Mutations in a nanobody designed against an LpdD-like chaperone-like protein

The target was the LpdD-like chaperone-like domain-containing protein from Schekmanbacteria bacterium.

Target sequence, possibly a single domain of the protein: MKISSGKGRTKVTIEARILGNDLLISLYGGTKPHIGAVALSVTRRSLKNRKKKSASTSILTLTGHKDDLIAKSVAEKVSTELGRNVVVAAGVHIEKAKDEEILKIIEESEKCADKIIRRFTSMK

Starting nanobody, numbered sequentially like the target: QVQLQESGGGLVQAGGSLRLSCAASGSTSGITQMGWYRQAPGKQRELVAVIPYGELLYADSVKGRFTISRDNAKNTVYLQMDSLRPEDTAVYYCNARVRGRYTLDYWGQGTQVTVSS

Predicted complex (target, then binder):
Amino acid sequence: MKISSGKGRTKVTIEARILGNDLLISLYGGTKPHIGAVALSVTRRSLKNRKKKSASTSILTLTGHKDDLIAKSVAEKVSTELGRNVVVAAGVHIEKAKDEEILKIIEESEKCADKIIRRFTSMK
Amino acid sequence: QVQLQESGGGLVQAGGSLRLSCAASGSTSGITQMGWYRQAPGKQRELVAVIPYGELLYADSVKGRFTISRDNAKNTVYLQMDSLRPEDTAVYYCNARVRGRYTLDYWGQGTQVTVSS
Repeated sequence: MKISSGKGRTKVTIEARILGNDLLISLYGGTKPHIGAVALSVTRRSLKNRKKKSASTSILTLTGHKDDLIAKSVAEKVSTELGRNVVVAAGVHIEKAKDEEILKIIEESEKCADKIIRRFTSMK
Repeated sequence: QVQLQESGGGLVQAGGSLRLSCAASGSTSGITQMGWYRQAPGKQRELVAVIPYGELLYADSVKGRFTISRDNAKNTVYLQMDSLRPEDTAVYYCNARVRGRYTLDYWGQGTQVTVSS
């Protein structure tokens, strides 16, 4: 499954593979896609009177401070909303990126996560 | 569900300083981003500074002059504005973003900053 969001230098692409009940996700974009961080989110449910979803996330940072934020953000959101364990490998590199472009990439990455969630929710 | 209270705007001479504050109240546990945007007359609202997931991001026009910070215990974001210029004149809006099933943005009512020559 491959979905994109945004245009030009700030376009982000997400790919999702089903591994049994779990998801393996790659998220990339910019002028030099790579792997800058990997996040693992493990789904949790509250045992106290509520069907409250949450996730615990572990992060391995390779090269990119912004990539770890993106990987964590996407992994936590997808894991929490779908109730599945999720791995996200993220790498978005824009040469000489402005902070506005970094913010846009974070936003487009969140939109990609939303699109993944909608696709899996509609598949049941 | 999130209310934002801004303070600290006003009139200042070029080269001067102001500090903006914005306190968030209500259902604040889901806030993942706080920060500041501004809008000058006849222009679109533009980024000034934001802290998505604790990362400090600035518009190029304010780098080195403005400093954003956040007190998580108080759910309050601050904007220290130094070396102010007339082109910094705008209404400054506090923003809080909540990410859950849906992403929701909350905005303050804005505070005027006017920098005179």

All complexes were computer models, and the binding outcomes drawn from them were predictions, not measurements.

Trial 1 introduced Y58R in CDR2 of the starting design, the first parent. Binder Tyr58 formed a backbone hydrogen bond to target Asp99. The variant ranked far worse and could not be placed reliably on the target. A backbone contact did not explain this sensitivity, although the tyrosine ring may have supported the local structure.

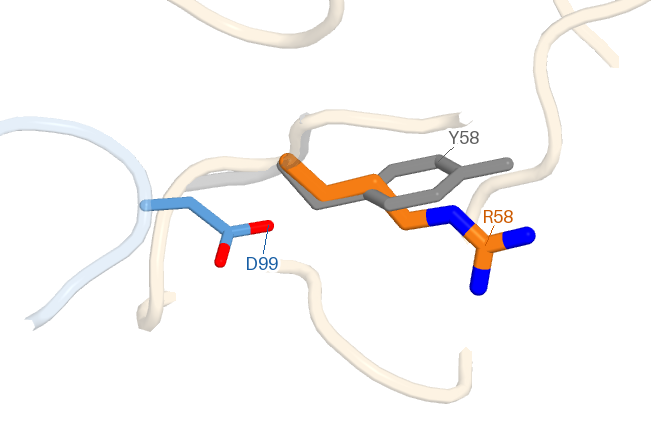
Y58R near target Asp99, laid onto the parent's pose, with the old side chain in gray, the new one in orange and target residues in blue. The close-ups each come from a single predicted structure, whose polar contacts are dashed; the text goes by what most predictions agree on, which may be fewer bonds.

Trial 2 combined P52K and L57R in CDR2. Binder Pro52 lay against target Ile106, and binder Leu57 against target Asp99, Ile102 and Leu103. The double mutant was a far poorer predicted binder, with no dependable binding mode. Long, charged side chains probably suited this largely hydrophobic patch badly, but their separate effects were unknown.

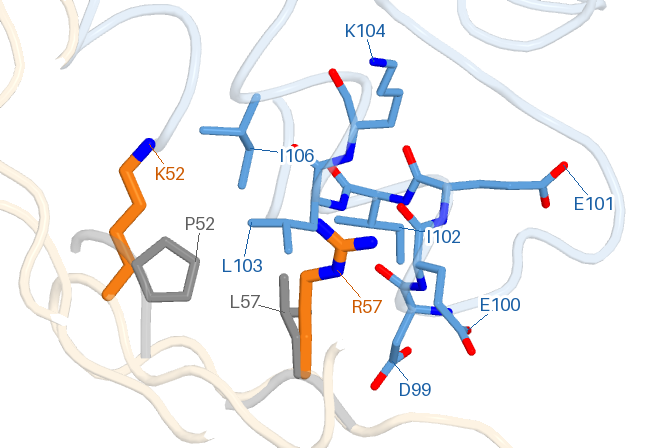
P52K and L57R laid onto the parent's pose, near target Asp99, Ile102, Leu103 and Ile106.

Trial 3 tested P52E alone, again replacing the binder proline that rested on target Ile106. It ranked far worse than the parent, and its position on the target was uncertain. Glutamate may have brought an unpaired charge to a nonpolar surface while removing the constraint that proline placed on the loop.

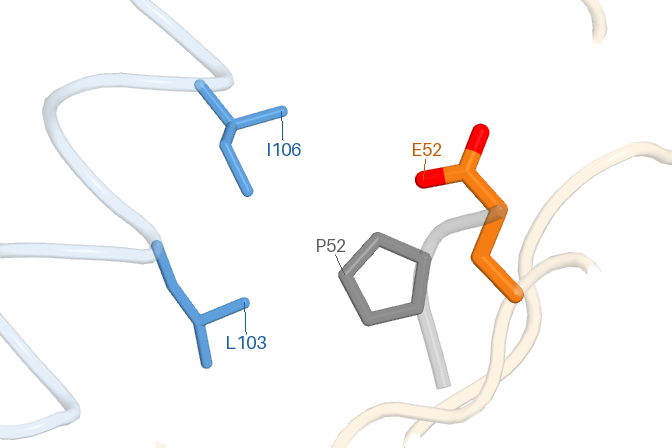
P52E beside target Leu103 and Ile106.

Trial 4 made R101Y in CDR3, where binder Arg101 had a backbone hydrogen bond to target Glu81. The result was a poorer predicted binder. No reliable complex emerged, and the cause was unclear, though a positive charge may have been useful near the glutamate.

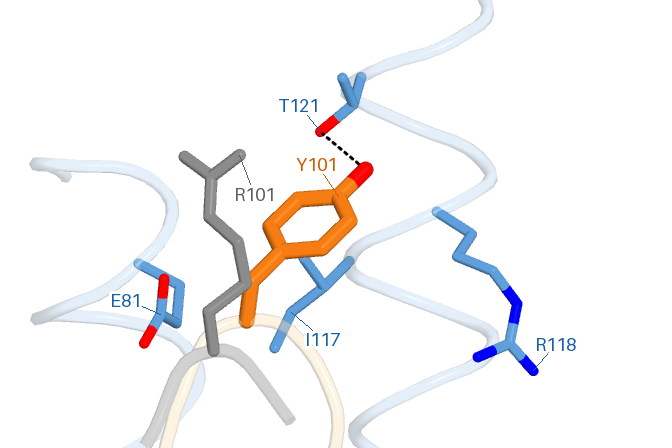
R101Y with target Glu81, Ile117, Arg118 and Thr121.

In trial 5, R99W replaced a CDR3 arginine that lay against target Glu110. The variant ranked better and became the parent. Binder Trp99 contacted target Ser73, Val74, Lys77, Glu110 and Ala113 and formed a hydrogen bond to target Asp114. Binder Gly100 gained a backbone hydrogen bond to target Lys77, while binder Arg101 lost its bond to target Glu81. The indole probably helped by covering a broad patch of helical surface while still offering a hydrogen-bond donor.

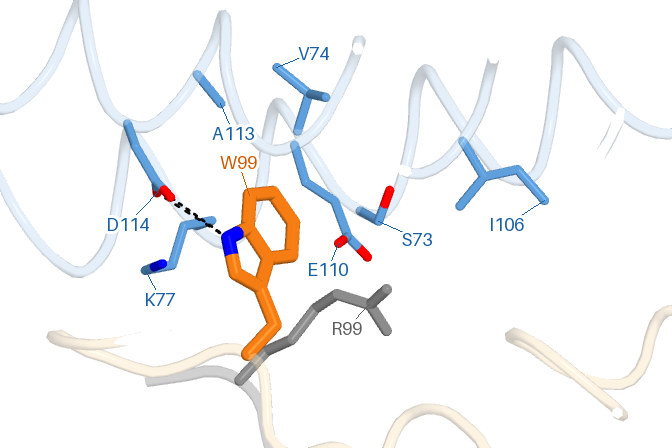
R99W among target Ser73, Val74, Lys77, Glu110, Ala113 and Asp114.

Trial 6 applied G100E to the CDR3 glycine whose backbone now bonded to target Lys77. This mutant was a poorer predicted binder than its parent. The bond persisted, and binder Trp99 added packing against target Asp114, but the glutamate formed no salt bridge with the lysine. The contacts did not account for the decline; the loop may have needed glycine's conformational freedom.

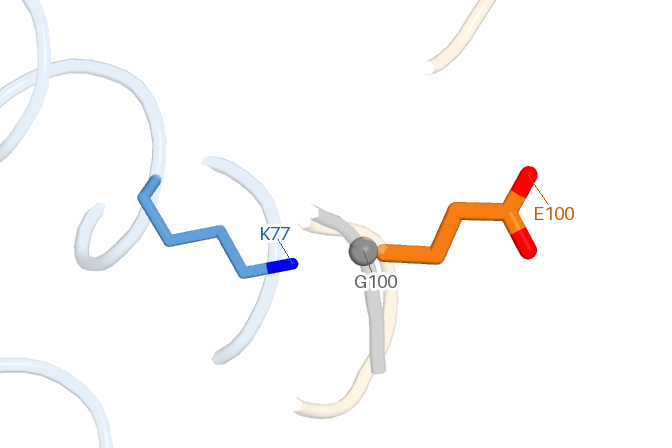
G100E next to target Lys77.

Trial 7 examined P52S. In the current parent, binder Pro52 touched both Leu103 and Ile106 of the target. The serine variant ranked worse and made only marginal contact with those two residues. Binder Tyr53 gained contacts with target Ile70, Ser73 and Glu110, while binder Glu55 lost a hydrogen bond to target His65. Together with the earlier substitutions, this suggested that the site favored proline's compact, nonpolar ring.

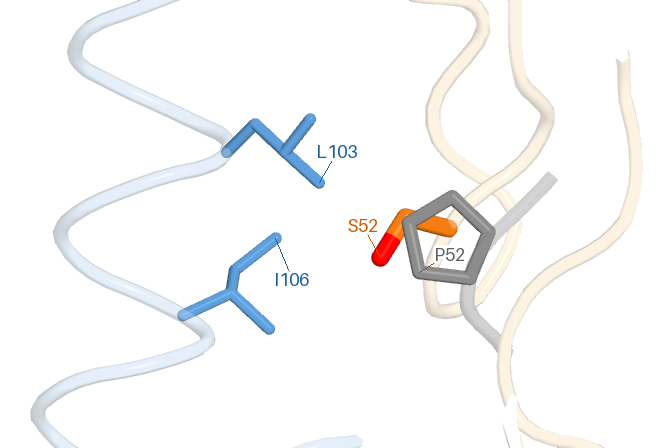
P52S beside target Leu103 and Ile106.

Trial 8 introduced R97N in CDR3, where binder Arg97 rested against target Glu107 and formed a salt bridge with it. Predicted binding was far poorer, and the model found no trustworthy placement. Asparagine, being short and neutral, presumably could neither reach nor balance the acidic residue as arginine had.

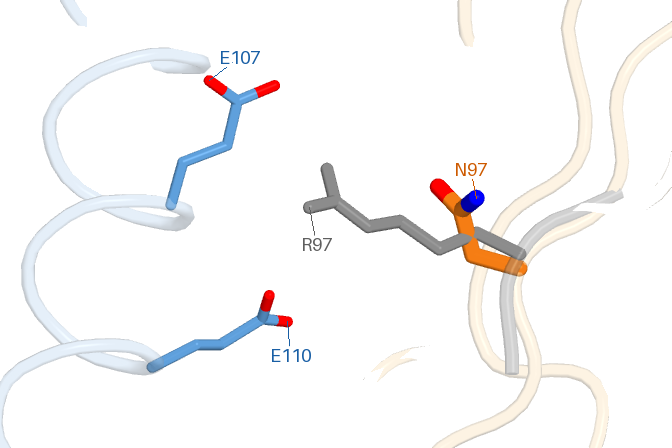
R97N laid onto the parent's pose, with target Glu107 and Glu110.

Trial 9 returned to binder Tyr58, the backbone partner of target Asp99, with Y58I. The variant ranked far worse and lacked a well-defined binding mode. Neither a charged nor a branched aliphatic side chain had substituted for tyrosine, consistent with a structural role that its target contact did not reveal.

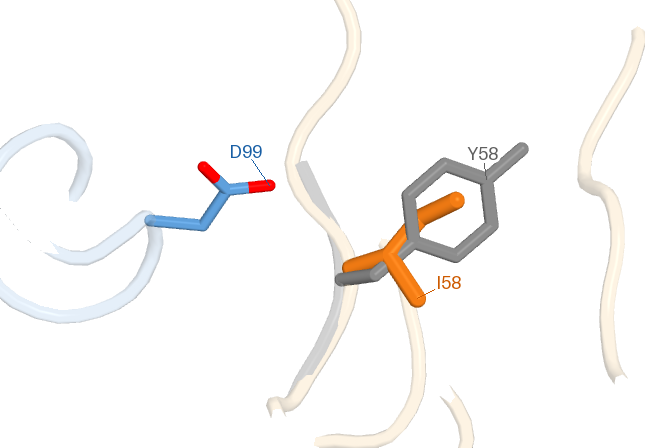
Y58I laid onto the parent's pose, near target Asp99.

Trial 10 paired R97K with the reversion W99R. Binder Arg97 formed the salt bridge to target Glu107, and binder Trp99 covered the patch around target Lys77, Glu110 and Ala113 while bonding to target Asp114. The pair gave a far poorer predicted binder. Binder Lys97 only grazed target Glu107, and binder Arg99 formed a salt bridge with target Glu76. Binder Arg101 and Thr103 gained hydrogen bonds to target Glu81 and Lys77, respectively, but binder Pro52 and Tyr53 lost hydrophobic contacts. The new polar interactions apparently did not offset the losses, which could not be apportioned between the mutations.

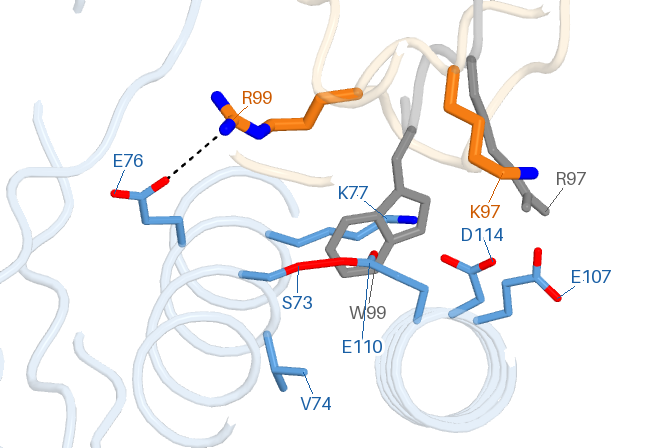
R97K and W99R with target Glu76, Lys77, Glu107, Glu110 and Asp114.

Trial 11 tested G100Q at the binder glycine that bonded through its backbone to target Lys77. It ranked worse. As with glutamate, the bond remained and binder Trp99 gained packing against target Asp114. The similar result with a neutral residue suggested that the difficulty lay in adding a side chain, more than in its charge.

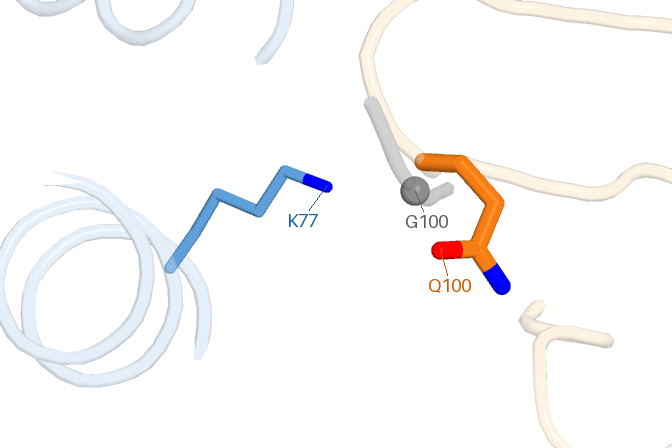
G100Q next to target Lys77.

In trial 12, T103Q replaced a CDR3 threonine that made only slight contact with target Asp114. The variant was a far poorer predicted binder, and no convincing complex was obtained. So small a contact did not explain the outcome, although threonine's branching near the backbone may have helped shape the loop.

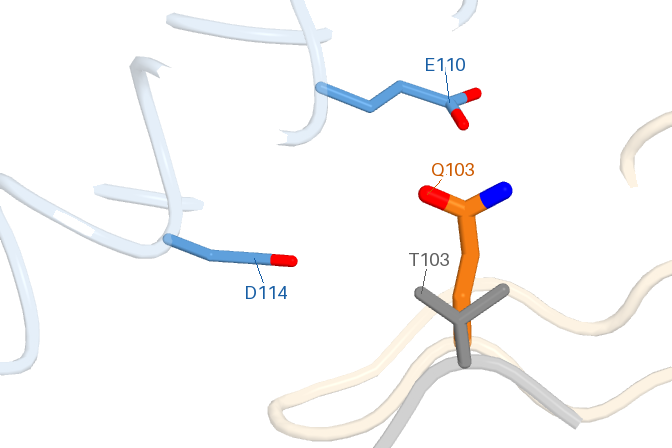
T103Q laid onto the parent's pose, near target Glu110 and Asp114.

Trial 13 made E55L in CDR2, where binder Glu55 formed a hydrogen bond to target His65. The mutant was a better predicted binder and replaced the parent. Binder Leu55 settled against target Leu69, and binder Trp99 gained a backbone hydrogen bond to target Lys77 and packing against target Asp114. Contact between the two leucines was plausibly worth more than a polar bond that had to compete with water.

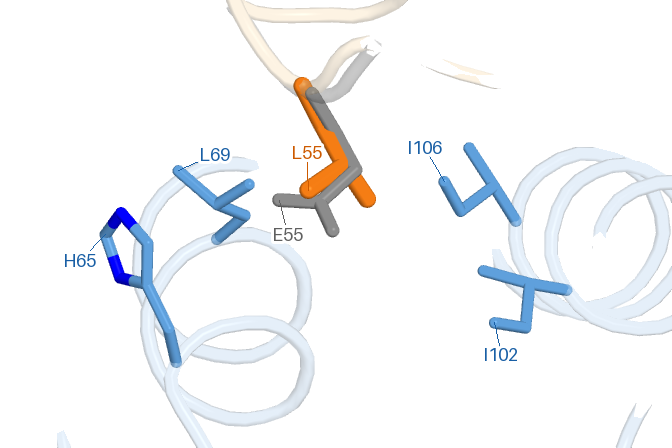
E55L with target His65, Leu69, Ile102 and Ile106.

Trial 14 combined Y53S and Y58G in CDR2. Binder Tyr53 contacted target Leu69, Ser73 and Ile106 and hydrogen-bonded to target Glu110, while binder Tyr58 made its backbone bond to target Asp99. This combination ranked far worse. Binder Ser53 retained only the contact with target Leu69, whereas binder Gly58 kept the backbone bond. Lost aromatic coverage at position 53 was a plausible cause, but the earlier sensitivity of position 58 meant that either mutation could have contributed.

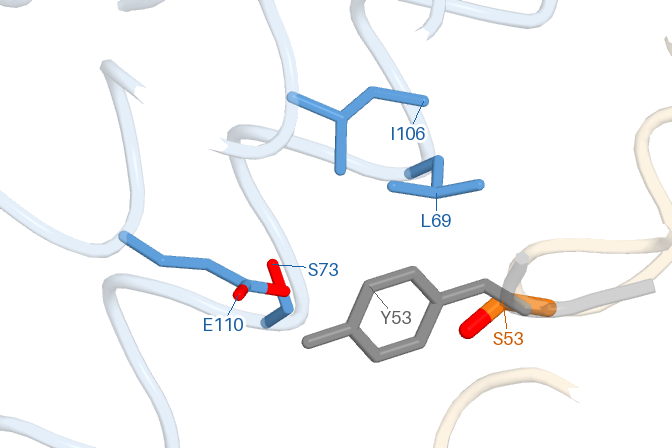
Y53S with target Leu69, Ser73, Ile106 and Glu110.

Trial 15 combined Q33R in CDR1 with T103I in CDR3. Binder Gln33 lightly brushed target Leu103, and binder Thr103 did the same to target Glu110 and Asp114. The double mutant ranked better and was carried forward. Binder Arg33 lay against target Leu103 and formed a salt bridge with target Glu107, while binder Ile103 contacted target Glu110, Lys111 and Asp114. Binder Tyr53 gained packing against target Glu110, and binder Trp99 lost contact with target Ser73. Arginine appeared to suit the adjoining nonpolar and acidic residues, and isoleucine, unlike glutamine, preserved threonine's branching while adding nonpolar surface. Neither mutation was tested alone, so the credit belonged to the pair.

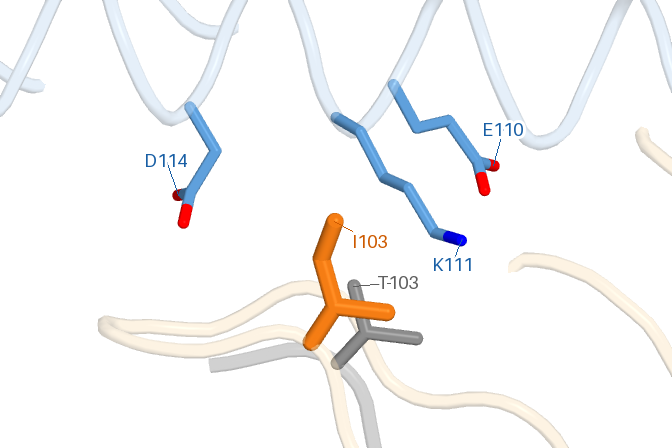
T103I with target Glu110, Lys111 and Asp114.

Trial 16 introduced L57F in CDR2 and Y102K in CDR3. Binder Leu57 contacted target Asp99, Ile102 and Leu103, and binder Tyr102 lay against target Arg118. Compared with the parent, the variant was a far poorer predicted binder. Binder Phe57 kept the leucine's contacts and added target Ile106, but binder Lys102 only skimmed target Asp114. Binder Trp99 gained contact with target Val74, whereas binder Arg33 and framework Leu47 both lost contact with target Leu103, and Leu47 also with target Glu100. The larger ring may have displaced its neighbors, or lysine may have been unwelcome near target Arg118; the trial did not separate these possibilities.

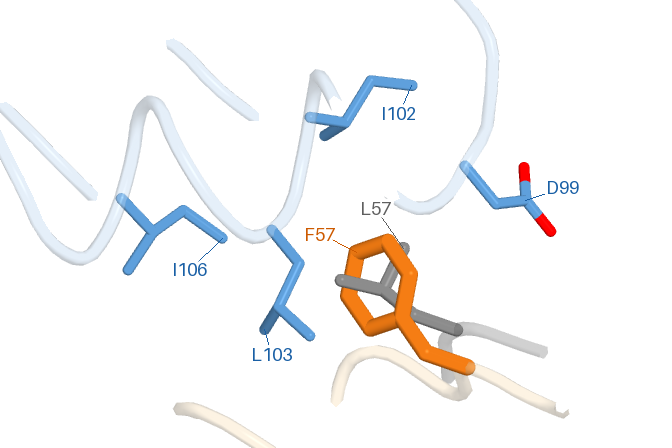
L57F with target Asp99, Ile102, Leu103 and Ile106.

The best design overall came from trial 15 and carried Q33R, E55L, R99W and T103I. It ranked far better than the starting design, and its interface was predicted with confidence.

Final sequence: QVQLQESGGGLVQAGGSLRLSCAASGSTSGITRMGWYRQAPGKQRELVAVIPYGLLLYADSVKGRFTISRDNAKNTVYLQMDSLRPEDTAVYYCNARVWGRYILDYWGQGTQVTVSS

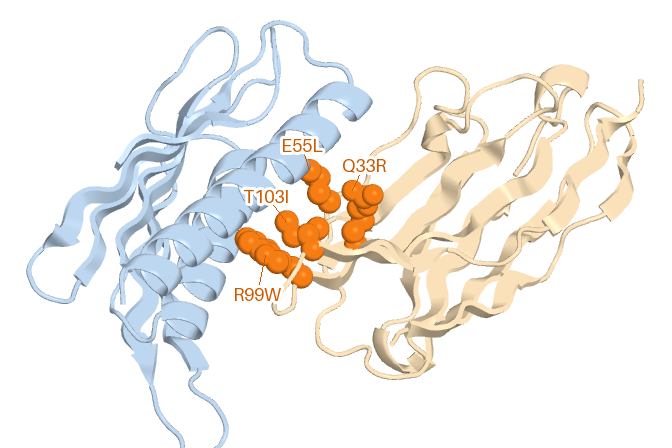
The final complex, with the target in pale blue, the binder in pale orange and the side chains that differ from the start as orange spheres.

Overall, the predictions favored close nonpolar packing on the target's helices, bordered by positive charges facing its acidic residues. Target Leu69, Ile102, Leu103 and Ile106 were covered by binder Leu47, Val50, Pro52, Tyr53, Leu55 and Leu57, with proline preferred at 52 and leucine over glutamate at 55. A second patch, spanning target Lys77 and Glu110 to Asp114, favored a large aromatic hydrogen-bond donor at binder position 99 and accommodated isoleucine at 103. Target Glu107 paired with binder Arg33 and Arg97, the latter also reaching target Glu110. Target Asp99 engaged binder Lys63 and the backbone of binder Tyr58, and target Arg118 met the aromatic side chain of binder Tyr102.

The predictions disfavored charged or small polar residues at binder position 52, and replacement of binder Tyr58, Arg97 or Gly100. Tyrosine at 101 and glutamine at 103 were also disfavored. Evidence against changing binder Tyr53, Leu57 and Tyr102 came only from double mutants, and the like-charge pairing of binder Asp60 with target Glu100 remained untested.